The target is a bacterial protein containing a DUF4352 domain. Its binding site spans helices and loops, where aromatic and aliphatic side chains lie among many acidic ones.

Target sequence: MAADDWEVTVNSVKDGISSVGDEFMGTEAQGQFVVVDLSVKNTASAPDFFWEDNIKLGDESGNTYSADSEAGLYAAEDSILFAEEINPGNTAKGVLVFDVPADVSPDKLTFEGGLFSDPIEISLG

Starting minibinder, 93 residues: GEADAAASRIDRVEITLEREDGRWTLRALIYARVRGRPMEKDHSLTFRASPAVVDELRARLPIGRDEVDEDGTEALRLFAEAVRRFRRARRAQ

Predicted starting complex, target first:
Amino acid sequence: MAADDWEVTVNSVKDGISSVGDEFMGTEAQGQFVVVDLSVKNTASAPDFFWEDNIKLGDESGNTYSADSEAGLYAAEDSILFAEEINPGNTAKGVLVFDVPADVSPDKLTFEGGLFSDPIEISLG
Amino acid sequence: GEADAAASRIDRVEITLEREDGRWTLRALIYARVRGRPMEKDHSLTFRASPAVVDELRARLPIGRDEVDEDGTEALRLFAEAVRRFRRARRAQ
């Protein structure tokens, strides 16, 4: 899905996760973690950073949830999105982690791509 | 603005490393402009580490300094590198 200056691809979604990281550097969910692996491509004409706050998780009830940035750092494998300046045409991979109630079924991601654009929805089901 | 006006700009990054209750918190506070508007981001993680690991972090990162503009972008890159190195070392054990 594309929004203004970014093309966002969801690679995988895992839910029902109780913890990320390990006993020395990690954390446990209050409810459950929903772990989203995604790729972001800079489709603009200049280098830029991708800000994970632009993405929210939505459930079937219309609730939205912000990412848990600390959990995201514990779950990160190859790259950390907010720290990468991404050149035009380049793609970076990253992980977002959401701490949500255990009974939530992930339904969508919403992405706010432009200042005057409506949010873009990406179905997870 | 111009086509480039949509790009984000790092104004300032401050990295801290503080000890509390036998654990360490590494934090990056990022001041940026996104589409000309100020934005503030706070990223942190808490972990246990030996004195040697803490010494290495202090040596690699500009702890306690306000890094501006391009130096801020570099500080942020170093923050991410430090996190990845720490995680990689743990997985190799």

All structures and binding effects here are predicted, and none is measured. Each design is built on and compared with the reference, the best binder so far. Substituted residues always belong to the binder, and their contact partners to the target.

## Design 1

In p.Ile30Met + p.Leu45Tyr + p.Arg84Lys, two strand contacts change: Ile30 rests on target Phe82, and Leu45 on Met25, Leu73 and Tyr74. Arg84, on helix 2, only grazes the target. The combination likely disfavors complex formation strongly.

No reliable pose emerges, so the new contacts are unknown. Tyrosine may be too large or polar for the leucine's niche.

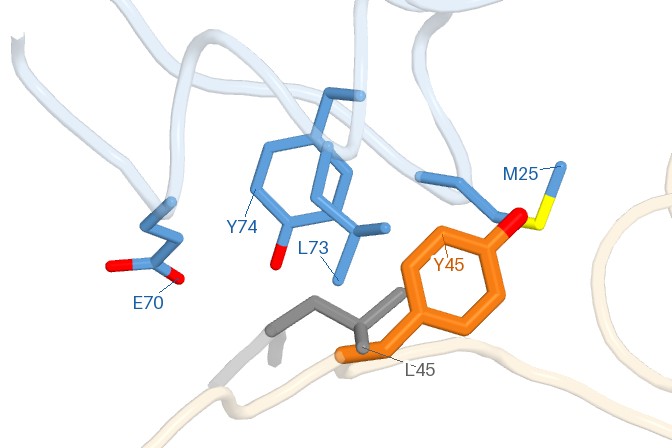
Binder p.Leu45Tyr, with the old side chain gray, the new one orange, and target Met25, Leu73 and Tyr74 blue. Each close-up shows one of several predicted models, with close polar atoms joined by dashes; the text follows the consensus of the predictions, so the two can differ.

## Design 2

Before p.Arg35Asn + p.Lys41Ala + p.His43Leu, loop residue Arg35 pairs with target Asp4 and Asp5, while on strand 3 Lys41 pairs with Asp53 and His43 touches Phe82. Per the model, binding moves neither appreciably up nor down.

The salt bridges disappear, and Leu43 keeps the Phe82 contact. Either those bridges contribute little or the leucine offsets their loss.

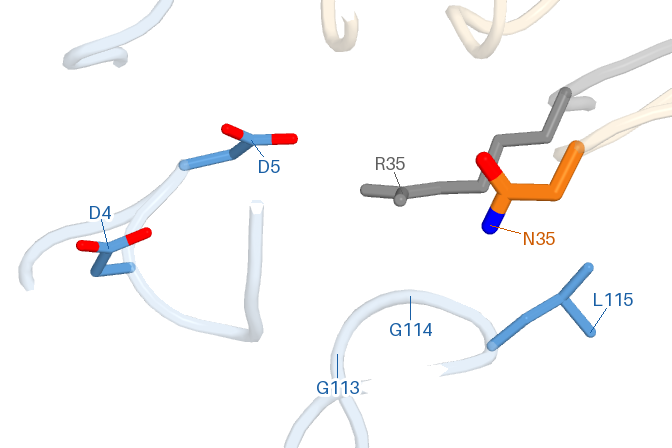
Binder p.Arg35Asn near target Asp4, Asp5 and Gly114.

## Design 3

With p.Lys41His + p.Phe47Tyr + p.Arg90Tyr, the contacts in question are Lys41 with target Trp51 and Asp53, Phe47 with Met25, and helical Arg90 with Asp22 and Phe24. According to the structural model, binding decreases.

Packing persists, but the bridge to Asp53 is gone and Tyr90 offers Asp22 a hydrogen bond in place of a salt bridge. Poorer charge pairing is a plausible cause.

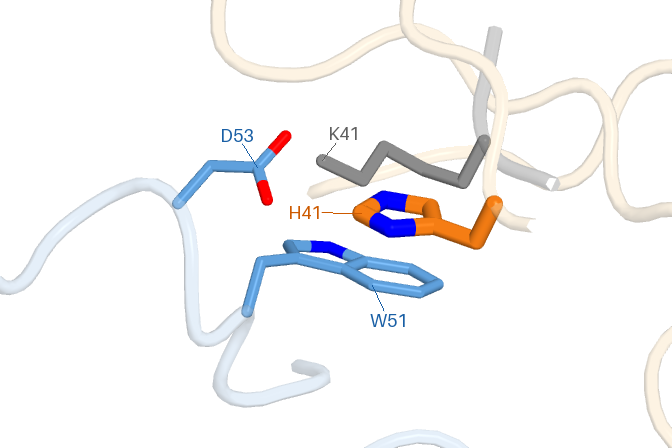
Binder p.Lys41His beside target Trp51 and Asp53.

## Design 4

Next, p.Ile10Phe + p.Val83Met + p.Phe86Ile alters Ile10, on strand 1 against target Phe49 and Trp51, and the helix 2 residues touching Ile80 and Met25. It is predicted to reduce affinity sharply.

Phe10 keeps both aromatic partners, but Met83 shifts to target Leu73 and Ile86 hardly reaches Met25. The helix may sit less snugly.

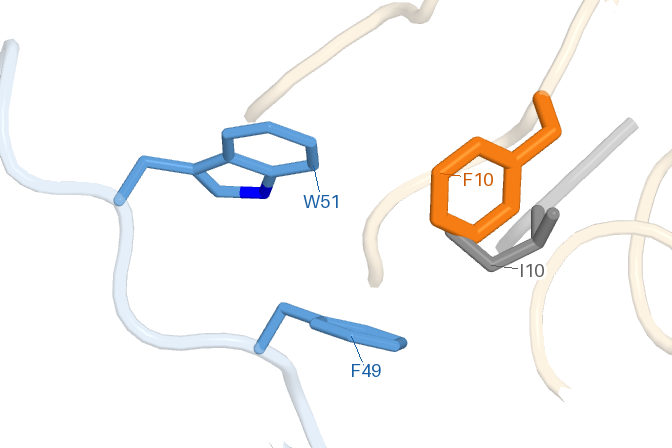
Binder p.Ile10Phe against target Phe49 and Trp51.

## Design 5

The sites of p.Glu40Pro + p.Gly64Ser + p.Thr73Pro are peripheral: only Thr73, on helix 2, brushes target Phe49 and Glu85. We'd expect binding on par with the reference's.

Pro73 settles against Phe49, while Pro40 and Ser64 make no lasting contact. Gains and losses elsewhere may cancel.

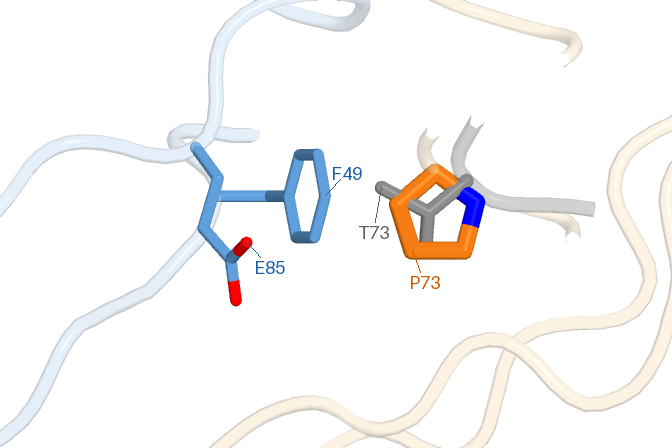
Binder p.Thr73Pro near target Phe49 and Glu85.

## Design 6

In p.Ala7Lys + p.Ile30Tyr + p.Ser44Tyr, Ile30 supplies the only firm original contact, with target Phe82. The set likely disfavors complex formation.

Tyr30 spans Trp51 and Phe82, Tyr44 meets Glu70, and Lys7 stays marginal. Binder Lys41 loses its packing against Trp51, so the added bulk may displace neighbors.

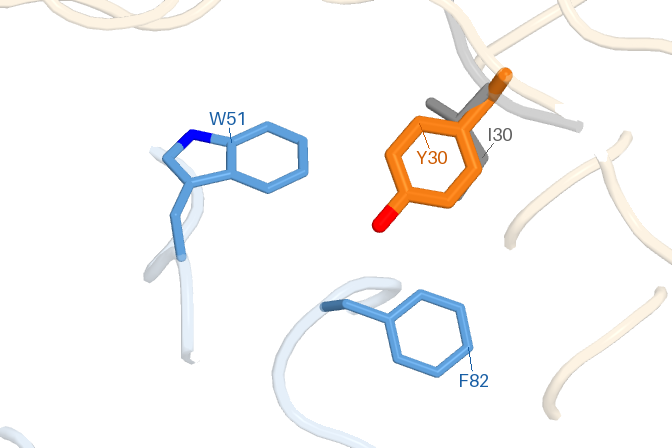
Binder p.Ile30Tyr with target Trp51 and Phe82.

## Design 7

Before p.Asp4His + p.Val34Tyr + p.Leu76Lys, binder Asp4 skims target Ala46, Val34 on strand 2 touches Trp51, and Leu76 on helix 2 covers Phe82 and Ala83. Per the model, binding moves steeply downward.

Tyr34 reaches Trp6 and Asn54, and Lys76 hydrogen-bonds to the Phe82 backbone, but binder Ile10 loses Trp51. Crowding around the tryptophan, or a charge on a hydrophobic patch, could be responsible.

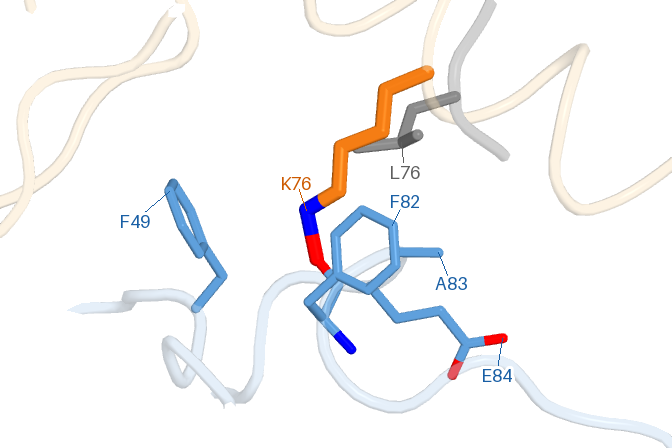
Binder p.Leu76Lys beside target Phe82 and Ala83.

## Design 8

The pair p.Ile10Leu + p.His43Leu changes Ile10, against target Phe49 and Trp51, and His43, against Phe82. According to the structural model, it increases binding, and it becomes the reference.

Leu10 keeps the same partners, while Leu43 adds Ser69, Glu70 and Leu73. Broader packing may help, though neither substitution is tested alone.

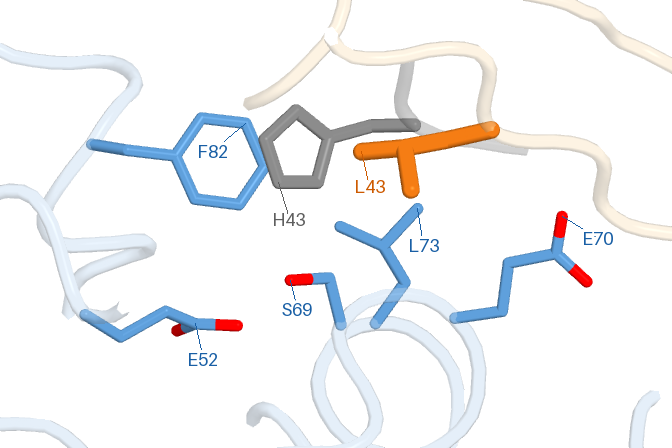
Binder p.His43Leu among target Ser69, Glu70, Leu73 and Phe82.

## Design 9

In p.Ser8Gly + p.Arg12Glu + p.Met39Arg, the original strand 1 serine hydrogen-bonds to target Asp48 and Trp51, Arg12 has no steady partner, and Met39 lies against Trp51 and Asp53. The set is predicted to reduce affinity greatly.

Gly8 retains only the backbone bond to Asp48, Arg39 merely grazes Asn54, and binder Leu10 loses Trp51. Dismantling the cluster around this tryptophan probably explains the drop.

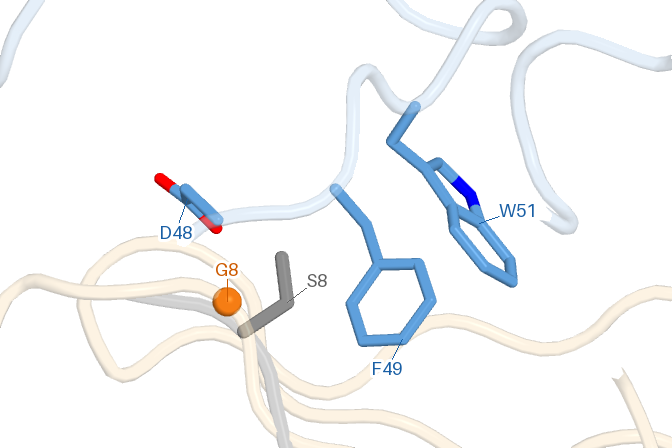
Binder p.Ser8Gly near target Asp48, Phe49 and Trp51.

## Design 10

Ahead of p.Asp42His + p.Leu43Phe + p.Arg84Lys, Asp42 brushes target Glu70, Leu43 sits among Ser69, Glu70, Leu73 and Phe82, and Arg84 pairs with Glu84. We'd expect weaker binding than the reference's.

His42 stays marginal and Lys84 keeps the bridge, but Phe43 loses Glu70 and binder Lys41 loses Phe82. The ring may fit less well than leucine.

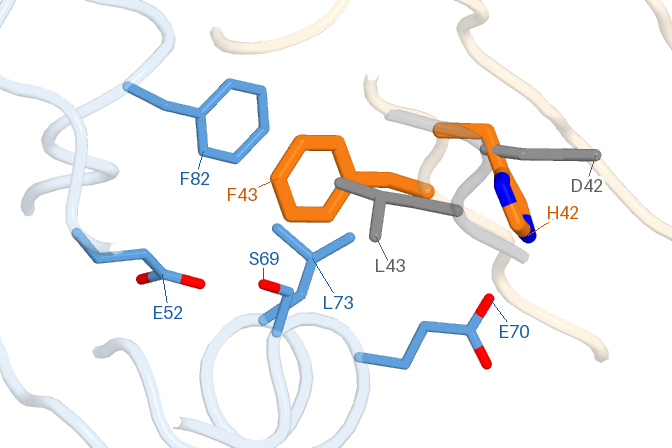
Binder p.Asp42His + p.Leu43Phe near target Ser69, Glu70, Leu73 and Phe82.

## Design 11

The combination p.Ser8Gly + p.Arg35Asn + p.Lys41Leu replaces the serine bonded to target Asp48 and Trp51, the arginine paired with Asp4, and the lysine bonded to Asp53 and Ser69. It likely disfavors complex formation by a wide margin.

Asn35 and Leu41 make packing contacts without those polar bonds, and Gly8 scarcely meets Asp48. Since design 2 tolerates losing both positive charges, suspicion falls mainly on the glycine.

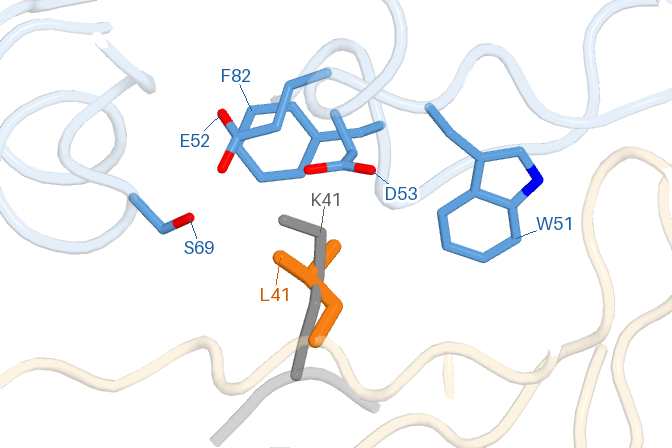
Binder p.Lys41Leu among target Trp51, Glu52, Asp53 and Phe82.

## Design 12

In p.Arg35Lys + p.Lys41Arg + p.Phe47Asn, the old residues pair with target Asp4, pair with Asp53 and rest on Met25, respectively. Per the model, binding moves far downward.

Lys35 switches to Asp5, and Arg41 keeps Asp53 but loses Ser69 and Phe82. Asn47 still touches Met25, yet neighboring binder Arg48 loses its bonds to the Glu23 and Phe24 backbone. Phenylalanine may help position that end of strand 3.

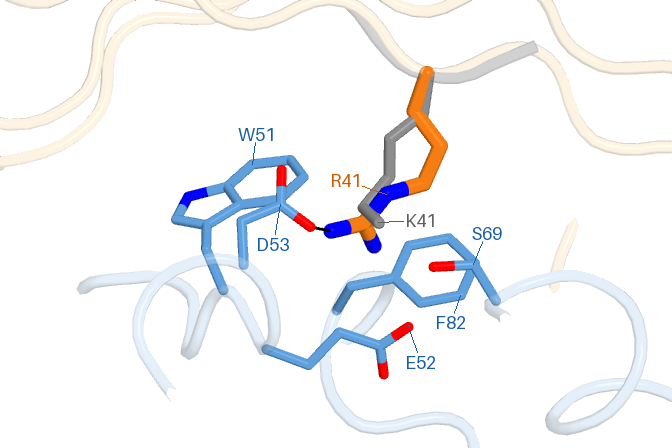
Binder p.Lys41Arg among target Trp51, Asp53, Ser69 and Phe82.

## Design 13

Before p.Glu2Leu + p.Leu43His + p.Arg87Asn, Glu2 has no steady partner, Leu43 occupies the patch beside target Phe82, and Arg87 on helix 2 lies along Met25, Tyr74 and Ala76. According to the structural model, binding increases, and all three substitutions carry forward.

His43 hydrogen-bonds to Ser69, Asn87 keeps bonds to the Leu73 and Ala76 backbone, and Leu2 remains unengaged. Binder Phe79 and Val83 gain packing, so the shorter asparagine may let the helix settle better.

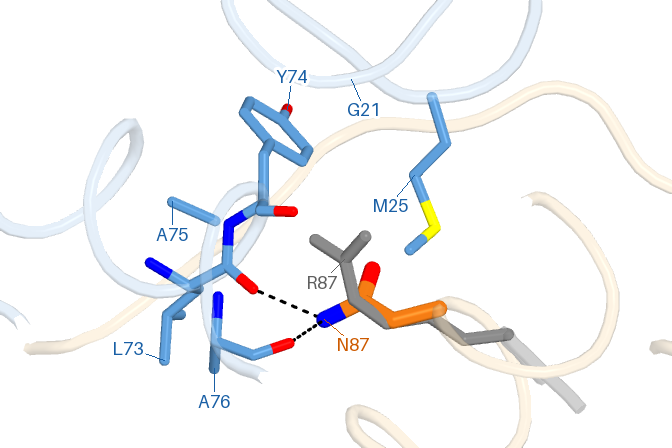
Binder p.Arg87Asn near target Met25, Leu73, Tyr74 and Ala76.

## Design 14

With p.His43Leu + p.Ser44Thr + p.Phe86Leu, the original contacts are His43 with target Ser69 and Phe82, Ser44 lightly with Glu70 and Leu73, and Phe86 with Met25. The set is predicted to enhance affinity and becomes the reference.

Leu43 keeps Phe82, Thr44 stays marginal, and Leu86 keeps Met25. These contacts do not explain the gain, and improvements now accompany both directions of exchange at binder position 43.

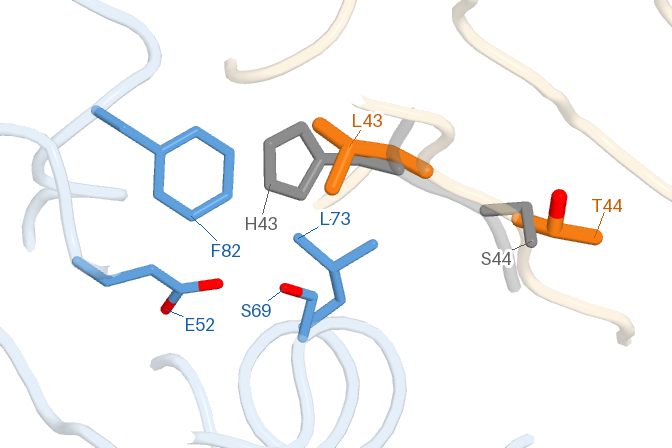
Binder p.His43Leu + p.Ser44Thr near target Ser69, Leu73 and Phe82.

## Design 15

In p.Ser8Asp + p.Ala80Arg + p.Arg90Gln, Ser8 starts out bonded to target Asp48 and Trp51, Ala80 against Ile80, and Arg90 paired with Asp22. We'd expect much weaker binding than the reference's.

Asp8 puts a negative charge beside Asp48, and Gln90 loses the salt bridge. Both plausibly suit this acidic surface poorly, outweighing Arg80's added contacts with Ala83 and Glu84.

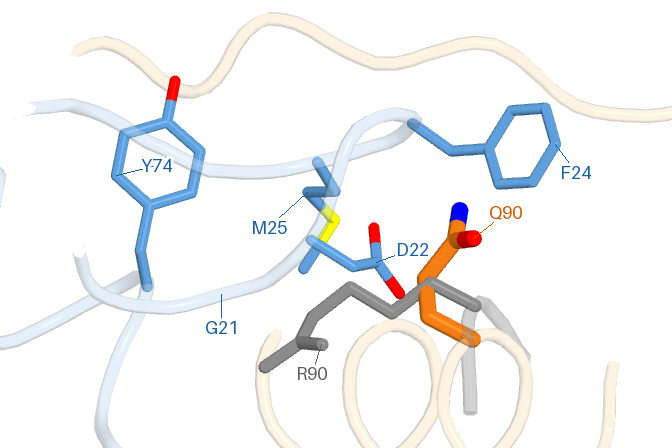
Binder p.Arg90Gln near target Asp22, Met25 and Tyr74.

## Design 16

Before p.Leu10Met + p.Ala32Leu + p.Leu45Lys, Leu10 and Ala32 both touch target Trp51, while Leu45 nestles among Met25, Leu73 and Tyr74. The combination likely disfavors complex formation severely.

The model finds no dependable pose. Burying lysine in a hydrophobic niche is a likely cost, though Leu32 could also crowd the tryptophan.

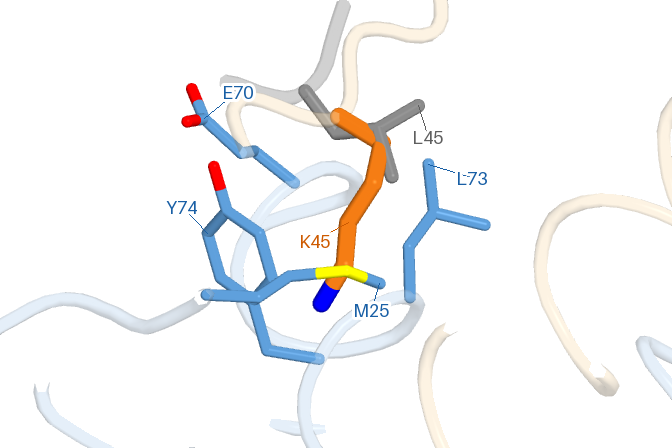
Binder p.Leu45Lys laid onto the reference's pose, with target Met25, Leu73 and Tyr74.

## The resulting binder

Design 14 is the best overall, with predicted binding far above the start's. It carries p.Glu2Leu + p.Ile10Leu + p.His43Leu + p.Ser44Thr + p.Phe86Leu + p.Arg87Asn, and its interface is modelled with confidence.

Final sequence: GLADAAASRLDRVEITLEREDGRWTLRALIYARVRGRPMEKDLTLTFRASPAVVDELRARLPIGRDEVDEDGTEALRLFAEAVRRLNRARRAQ

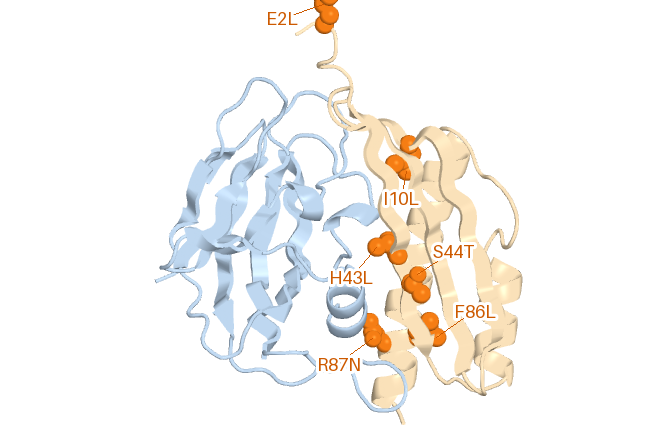
The final complex, with the target pale blue, the binder pale orange, and side chains that differ from the start as orange spheres.

## What this target wants

Because substitutions come in groups, single-position preferences are inferences. The predictions favor moderately sized hydrophobic side chains on the target's aromatic patches. Binder Leu10, Ala32, Val34 and Met39 surround target Trp51, Leu43 meets Phe82 (histidine also serves), and Leu45 sits among Met25, Leu73 and Tyr74. Binder Phe47 and Leu86 add cover for Met25, while Leu76, Phe79, Ala80 and Val83 form the helix's nonpolar face.

Around this core, the predictions favor a small, neutral hydrogen-bonding serine at binder position 8, asparagine at 87 against the target backbone, and arginine at 90 for target Asp22. The binder's charges at 35 and 41 appear more negotiable.

The changes to avoid are those that accompany predicted losses: glycine or aspartate at binder position 8, tyrosine or lysine at 45, polar replacements at 47, lysine at 76, and added aromatic bulk at 10, 30, 34 or 43.